# Substitutions in a minibinder against a bacterial PIN domain protein

A charged aspartate stands out among the alanines and leucines of one helix of the target, a bacterial nucleic-acid-binding protein with a PIN domain. A helical minibinder of 78 residues is modelled against this surface, which it meets mainly through its first two helices.

Target sequence: MRRILYDTNVILDVLLERQPHFGASAAALDAVGRGSVEGYVSAHAVTTIAYLLERRLGSARSRKALADLLSKMRVAPVTDAVIRQALNSRINDFEDAVCHAAAVEADVSMIVTRNAADFSKGAVPAVLPEVFRG

Starting binder: NPLTPEERAKRYTKLYKAFKKELKKELGLEDDEEGEEEVGAFRMEFLQIVAENIDKFLKREDSEEAAKELVKELLASQ

Predicted starting complex, target first:
């Protein structure tokens, strides 16, 4: 089964209903719920998601939404090695470099992101939610 | 026949809009910020129910009727 990492923004599109992106991001993410792929989110993305969910939904609802997400998603670790790989990466944006390095370490085969071009220097293929086939 | 990624995205947009409207109606929620927040708490559950049965909820053009069935299933699981 393919291991697919979903970047922060794709997940937020769904959890916060960010239009016009919601539909494509929901369609990409449903592969996890269908059980056709193993879905991953990086550890640093989880903390960003938790922060933004709390601001939008308040503590109780944000905790429920996060727990529901993590019941179906695996977390890609962000270790010392991941950070050091990101520092040496050809990917310009450091947060994207960390995301990519975490994907490599978790043996992820593809990254779903609205910013696929940002990952073009990385070894792991990146695709837009609109074209992802799960 | 499987839906293309474009068709899936379009169907999710329509279905979720209808789902919110129907869920607000069933829960007696207003069309305001608090109503949106209350419905938003069910967004992952919505996605999971649809993912478990794409044919029943997503592959159809009649999103309003599909949303009614979806809300019924969601509330029965509470």
């Amino acid at each position: 089964m393919r291991r697919i990492l979903y970047d922060t923004n794709v997940i937020l599109d769904v959890l916060l209903e960010r239009q016009p992106h919601f539909g494509a991001s929901a369609a990409a993410l449903d592969a996890v719920g269908r059980g056709s792929v193993e879905g991953y989110v990086s550890a640093h993305a989880v903390t960003t998601i938790a922060y933004l969910l709390e601001r939008r939904l308040g503590s109780a609802r944000s905790r429920k939404a996060l727990a529901d997400l993590l019941s179906k998603m695996r977390v890609a670790p962000v270790t010392d090695a991941v950070i050091r790989q990101a520092l040496n990466s050809r990917i310009n944006d450091f947060e994207d470099a960390v995301c990519h390095a975490a994907a490599v370490e978790a043996d992820v085969s593809m990254i779903v992101t609205r910013n696929a071009a940002d990952f073009s220097k990385g070894a792991v293929p990146a695709v837009l939610p609109e074209v992802f086939r799960g | 026949n499987p839906l293309t990624p474009e068709e899936r995205a379009k169907r999710y947009t329509k279905l979720y809009k209808a789902f919110k409207k129907e869920l607000k109606k069933e829960l007696g929620l207003e069309d305001d910020e608090e109503g949106e927040e209350e419905v938003g708490a069910f967004r992952m559950e919505f996605l999971q129910i649809v993912a478990e049965n794409i044919d029943k909820f997503l592959k159809r053009e009649d999103s309003e009727e599909a949303a009614k069935e979806l809300v019924k299933e969601l509330l029965a699981s509470q």

The structures and binding effects described here may be plausible, but all are computed and none is measured. Each variant is made from, and compared with, the best design so far, called the parent. Substitutions are always in the binder.

Variant 1. A9P changes a helix 1 alanine lying against target G23 and A24, and I54V shortens a helix 3 residue resting on target R34. The modelled interaction gets much weaker. Proline keeps both contacts and adds target A27, while valine only grazes R34. Proline lacks the backbone NH needed for helical hydrogen bonding and may distort helix 1, though the shorter reach of valine could also matter.

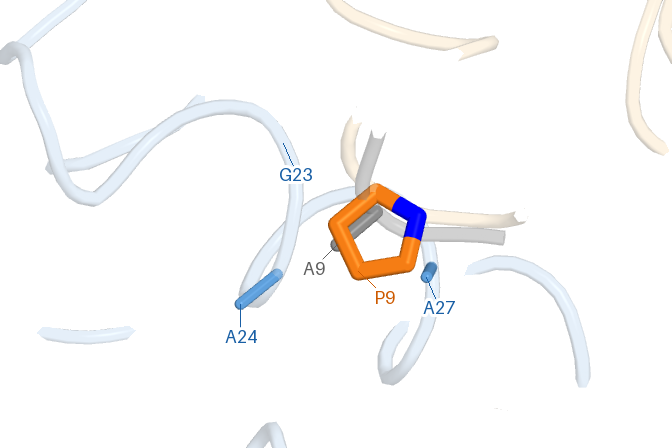
A9P beside target G23, A24 and A27, with the old side chain gray, the new one orange and target residues blue. Throughout, dashed lines are the polar contacts of just the one model drawn; some don't hold up in repeat predictions, and the text doesn't count them.

Variant 2. Y12F removes the hydroxyl from a tyrosine that covers target G23, A26 and A27 and hydrogen-bonds to D30. K20M replaces a lysine salt-bridged to target E17. The pair scores far below the parent, and no reliable binding arrangement emerges. Neither new side chain can make its predecessor's polar bond, which suggests that at least one of these acidic residues needs its partner.

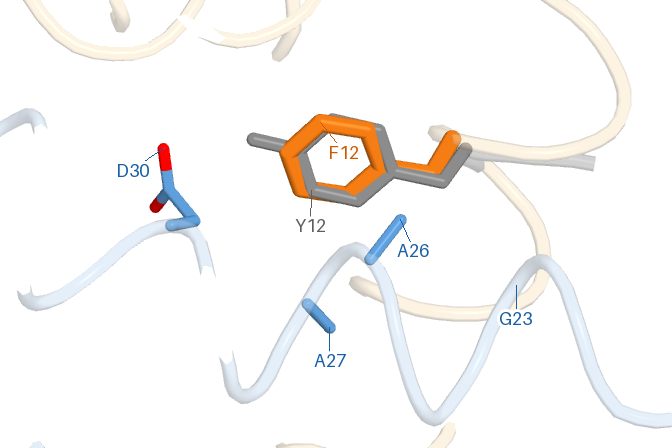
Y12F with target G23, A26, A27 and D30.

Variant 3. A9E puts an acid in place of the alanine against target G23 and A24, while L58R changes a helix 3 leucine at the edge of target D30. This variant is predicted to bind far worse. Its placement is too uncertain to assign contacts. Glutamate may fit poorly where a methyl group sat against the target helix, or arginine may disturb the binder's own packing.

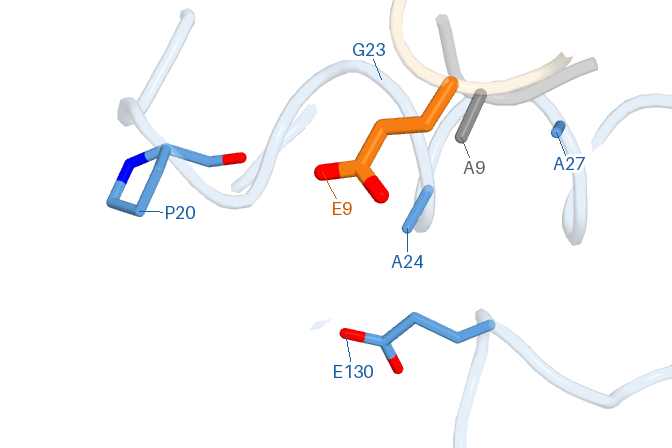
A9E near target G23, A24, A27 and E130.

Variant 4. L29G alters a binder loop residue with no lasting target contact, and A51G removes a helix 2 methyl group touching target G33 and R34. Together they are expected to hurt considerably. G51 hardly reaches R34, and the links from binder E38 to target R61 and from binder Q48 to the target G33 backbone disappear. The glycines probably add flexibility as well as removing packing.

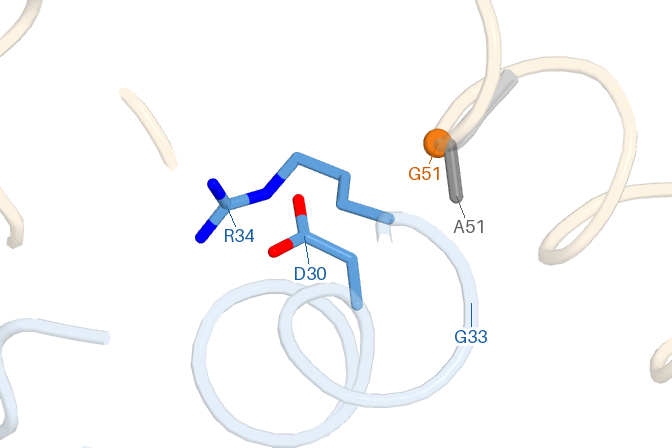
A51G opposite target D30, G33 and R34.

Variant 5. S63P and L74V both lie in helix 4, where neither original residue consistently touches the target. The variant scores above the parent, and both substitutions are carried forward. The new residues make no steady contact either, and the interface even loses some links, including the salt bridge from binder E37 to target R61. The contacts do not explain the gain, which might arise within the binder's fold.

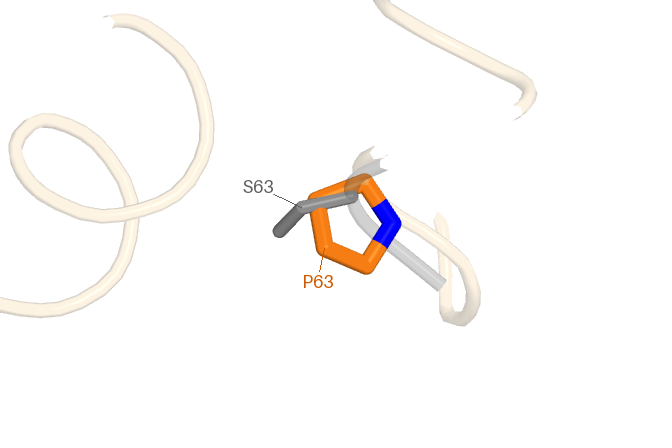
S63P, with no target residue near enough to be drawn.

Variant 6. R8Y replaces a helix 1 arginine salt-bridged to target D30, and M44I changes a helix 2 methionine nestled among target L15, D68 and L69. Predicted binding is far worse. Y8 rests on target A27 without the salt bridge, while I44 exchanges target L69 for A65. The lost charge pair is a likely cause, but stiff, branched isoleucine may also fit less well than methionine.

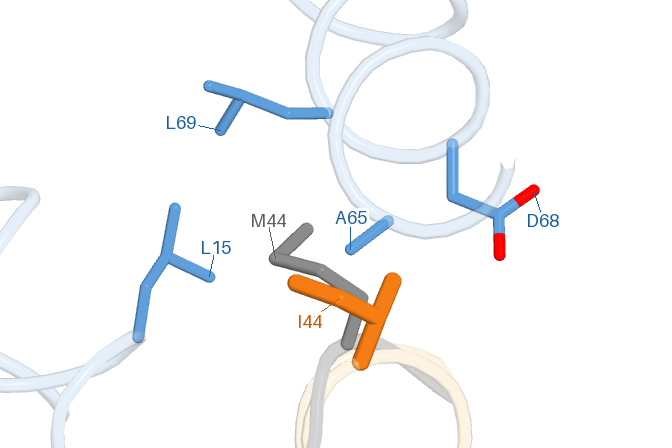
M44I among target L15, A65, D68 and L69.

Variant 7. Y16F trims a helix 1 tyrosine lying against target E17 and F22, and E36K reverses a negative charge in helix 2 close to that same E17. The modelled interaction weakens. F16 keeps both contacts, and K36 finds no regular partner. Relieving a repulsion would ordinarily be favorable, so the contacts offer no clear explanation.

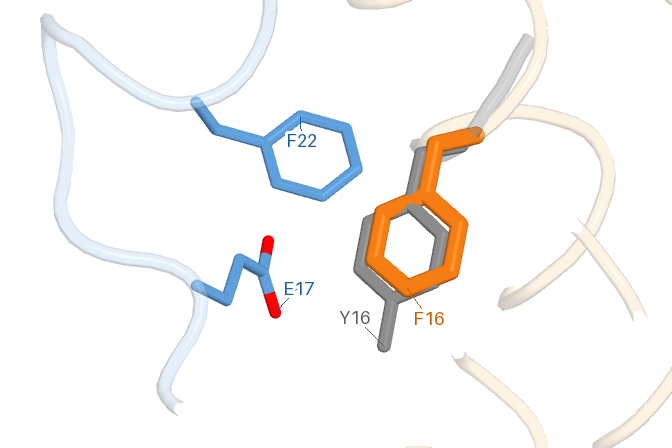
Y16F against target E17 and F22.

Variant 8. E38K reverses the charge of a helix 2 glutamate paired with target R61, while A51M enlarges an alanine that now touches target D30 and G33. The result scores below the parent. K38 loses the salt bridge, and M51 lies on target L29 and D30 instead. A new bridge from binder E52 to target K72 does not make up the difference. Lysine probably suits R61 poorly, and methionine may crowd a close approach between helices.

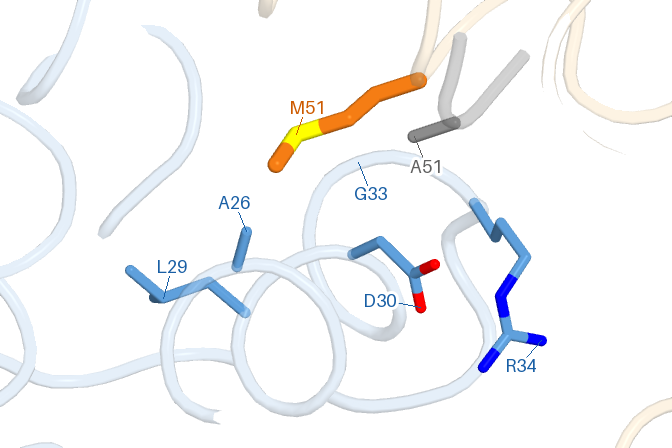
A51M with target L29, D30, G33 and R34.

Variant 9. A9D brings a carboxylate to the position facing target G23 and A24. L47Q puts an amide in place of a helix 2 leucine seated on target A26, L29 and D30. The combination is expected to hurt badly, and the binder has no dependable modelled position. Both changes put polar groups against largely nonpolar surface, where shedding their bound water is likely to be costly.

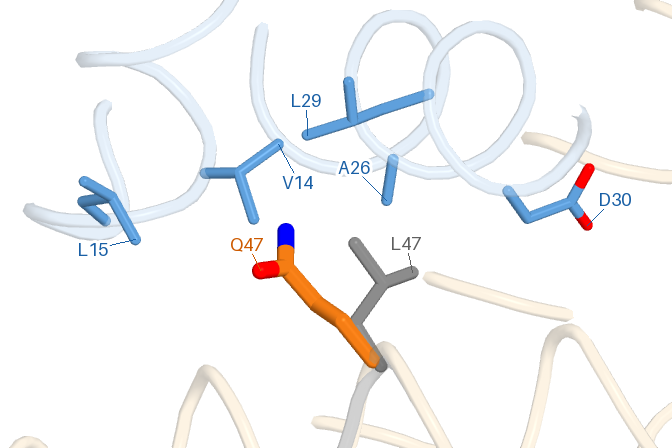
L47Q, with the variant overlaid on the parent's pose, near target V14, L15, A26, L29 and D30.

Variant 10. L47E places a charge on the patch formed by target A26, L29 and D30, and Q48M replaces the neighboring glutamine, which leans on target K72. The variant is predicted to bind worse. E47 keeps the leucine's contacts and hydrogen-bonds to the D30 backbone, while M48 touches target D68 and K72. The cost of partly burying an acid beside D30 plausibly outweighs these additions, although the effect of M48 cannot be separated.

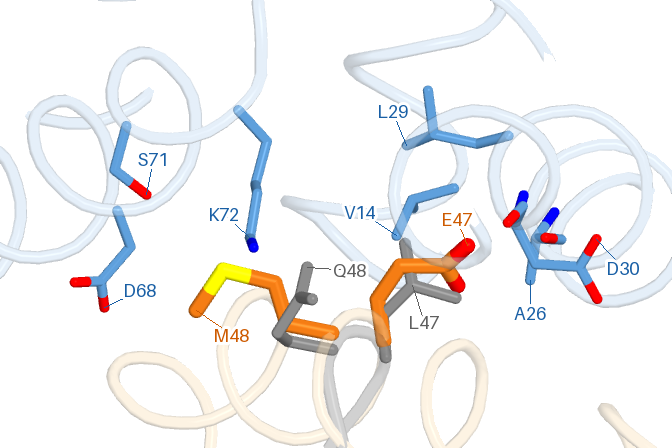
L47E and Q48M with target A26, L29, D30, D68 and K72.

Variant 11. R8F substitutes a ring for the arginine paired with target D30, and E37G removes a helix 2 side chain that only skims target L57 and R56. The modelled interaction becomes far weaker. F8 contacts target R133 and leaves D30 without that salt bridge, while G37 scarcely meets target R61. As in variant 6, the missing positive charge is a suspect, though glycine may also loosen helix 2.

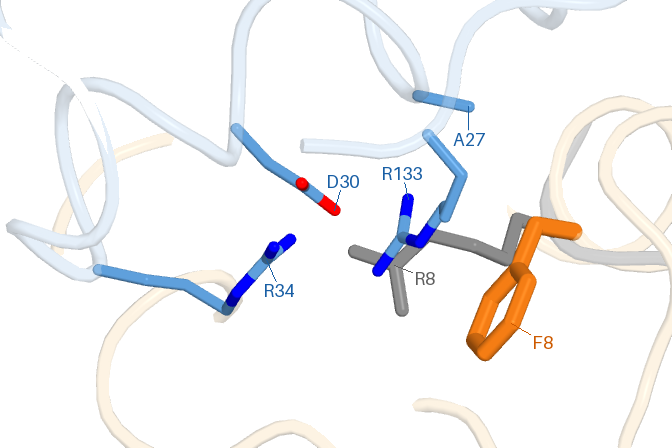
R8F amid target A27, D30, R34 and R133.

Variant 12. E45Q neutralizes a helix 2 glutamate in marginal contact with target K64 and D68, and Q48N shortens the glutamine against target K72. The modelled interaction gets stronger, making this the new parent. Q45 hydrogen-bonds to K64, and N48 bonds to the D68 backbone while still touching K72. Binder F42 also meets K64, and binder E37 regains its bridge to target R61. The new bonds and reduced negative charge near D68 probably contribute, but the credit belongs to the pair.

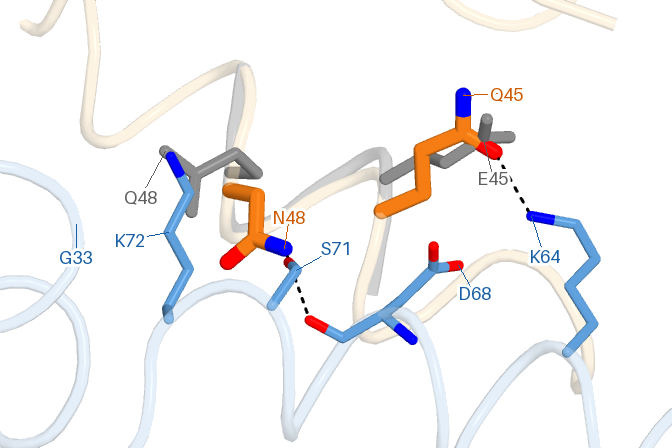
Q48N and E45Q facing target K64, D68 and K72.

Variant 13. E38D shortens the acid bridged to target R61, and A51F adds a ring where alanine meets target D30 and G33. These changes are expected to hurt. F51 keeps those contacts and adds target L29, but D38 loses steady contact and binder E37 also gives up its bridge to R61. Aspartate may be too short, or the bulk at position 51 may shift the helix. Variant 8 changes the same two positions, so it cannot settle which.

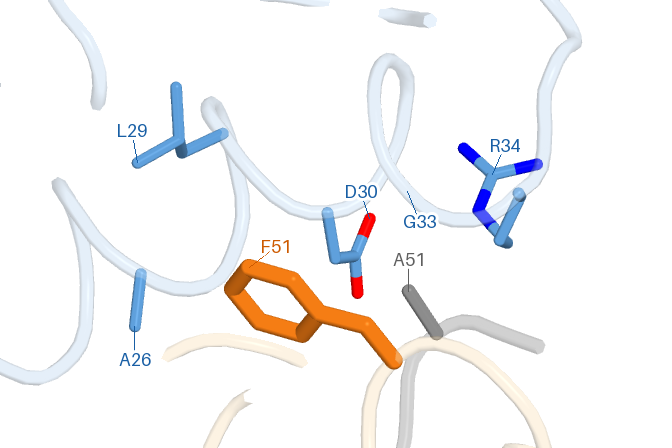
A51F beside target L29, D30, G33 and R34.

Variant 14. E34Y changes a helix 2 glutamate that just brushes target R61, and L47R replaces the leucine on target A26, L29 and D30. The variant scores far below the parent, with no trustworthy model of the complex. Arginine could in principle pair with D30, yet glutamine, glutamate and arginine at position 47 all accompany losses. This suggests a need for a nonpolar side chain, although each comes with a second substitution.

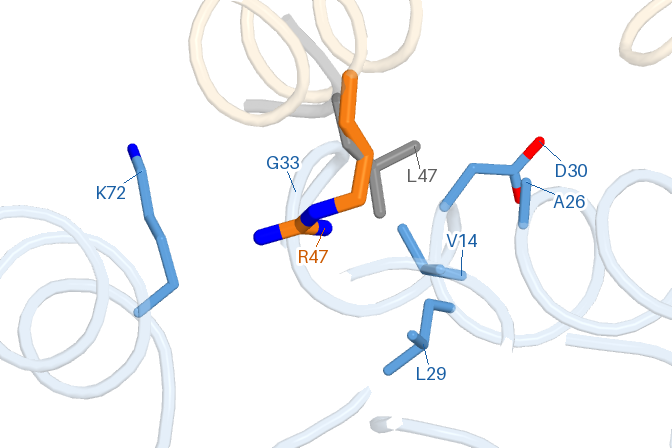
L47R near target A26, L29, D30 and G33.

Variant 15. R8K and Y12W exchange two helix 1 residues that bond to target D30 and touch A27, with the tyrosine also covering A26. Predicted binding is essentially unchanged, and the parent is retained. K8 preserves the salt bridge, while W12 keeps the packing and the hydrogen bond, presumably through its indole NH. These positions appear to tolerate a new shape when the chemistry is conserved.

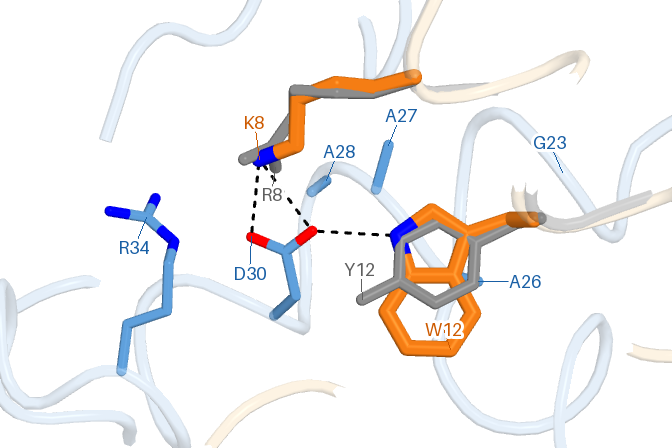
Y12W and R8K with target A26, A27, D30 and R34.

Variant 16. Y16H puts a smaller, more polar ring against target E17 and F22, and Q45D replaces the glutamine hydrogen-bonded to target K64. The pair is predicted to bind worse. H16 keeps its neighbors and gains a hydrogen bond to E17, but D45 has no lasting contact. Binder F42 leaves K64, and binder R43 loses packing against target L16 and E17. A short acid near target D68 may be unfavorable, and histidine may be an imperfect stand-in for tyrosine.

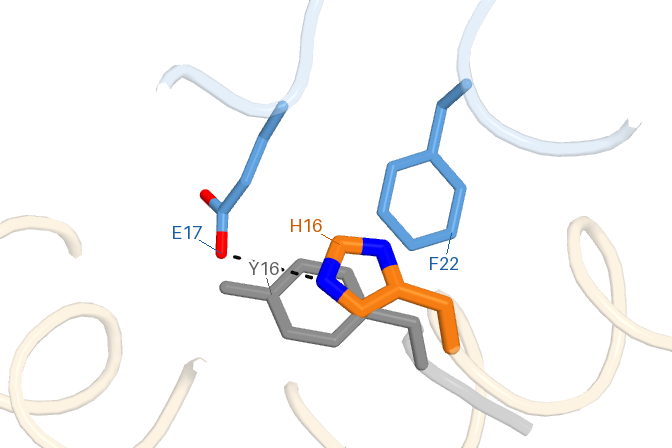
Y16H next to target E17 and F22.

The best design overall is variant 12, which carries E45Q, Q48N, S63P and L74V and is predicted to bind better than the starting binder.

Final binder: NPLTPEERAKRYTKLYKAFKKELKKELGLEDDEEGEEEVGAFRMQFLNIVAENIDKFLKREDPEEAAKELVKEVLASQ

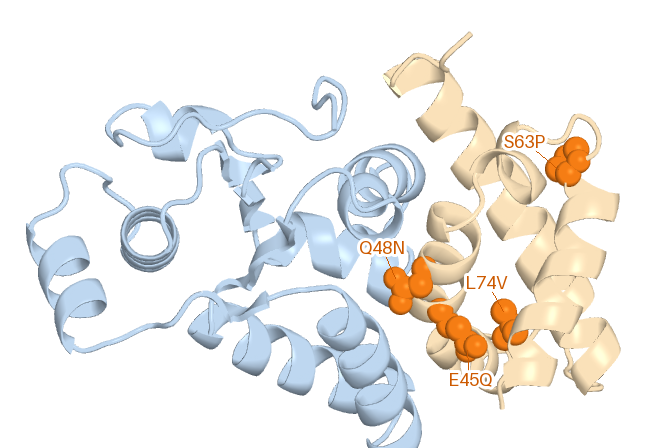
The final complex, with the target pale blue, the binder pale orange and side chains that differ from the start shown as orange spheres.

Because every variant pairs two substitutions, preferences at single positions remain inferences. On helix 1, the predictions favor meeting target D30 with a positive side chain at position 8 and an aromatic hydrogen-bond donor at 12. They also favor keeping a small alanine at 9, against target G23 and A24. Binder Y16 and K20 surround target E17, together with R43, which is never varied.

On helix 2, the favored design has a nonpolar center, with M44 against target L15 and L69, L47 against target A26 and L29, and a compact A51 beside target G33. Around it, glutamates at 37 and 38 pair with target R61, and neutral amides at 45 and 48 bond to target K64 and the D68 backbone. The predictions argue against proline or acids at 9, uncharged rings at 8, polar or charged groups at 47, glycine or bulky residues at 51, and changes that deprive target R61 of its acidic partners.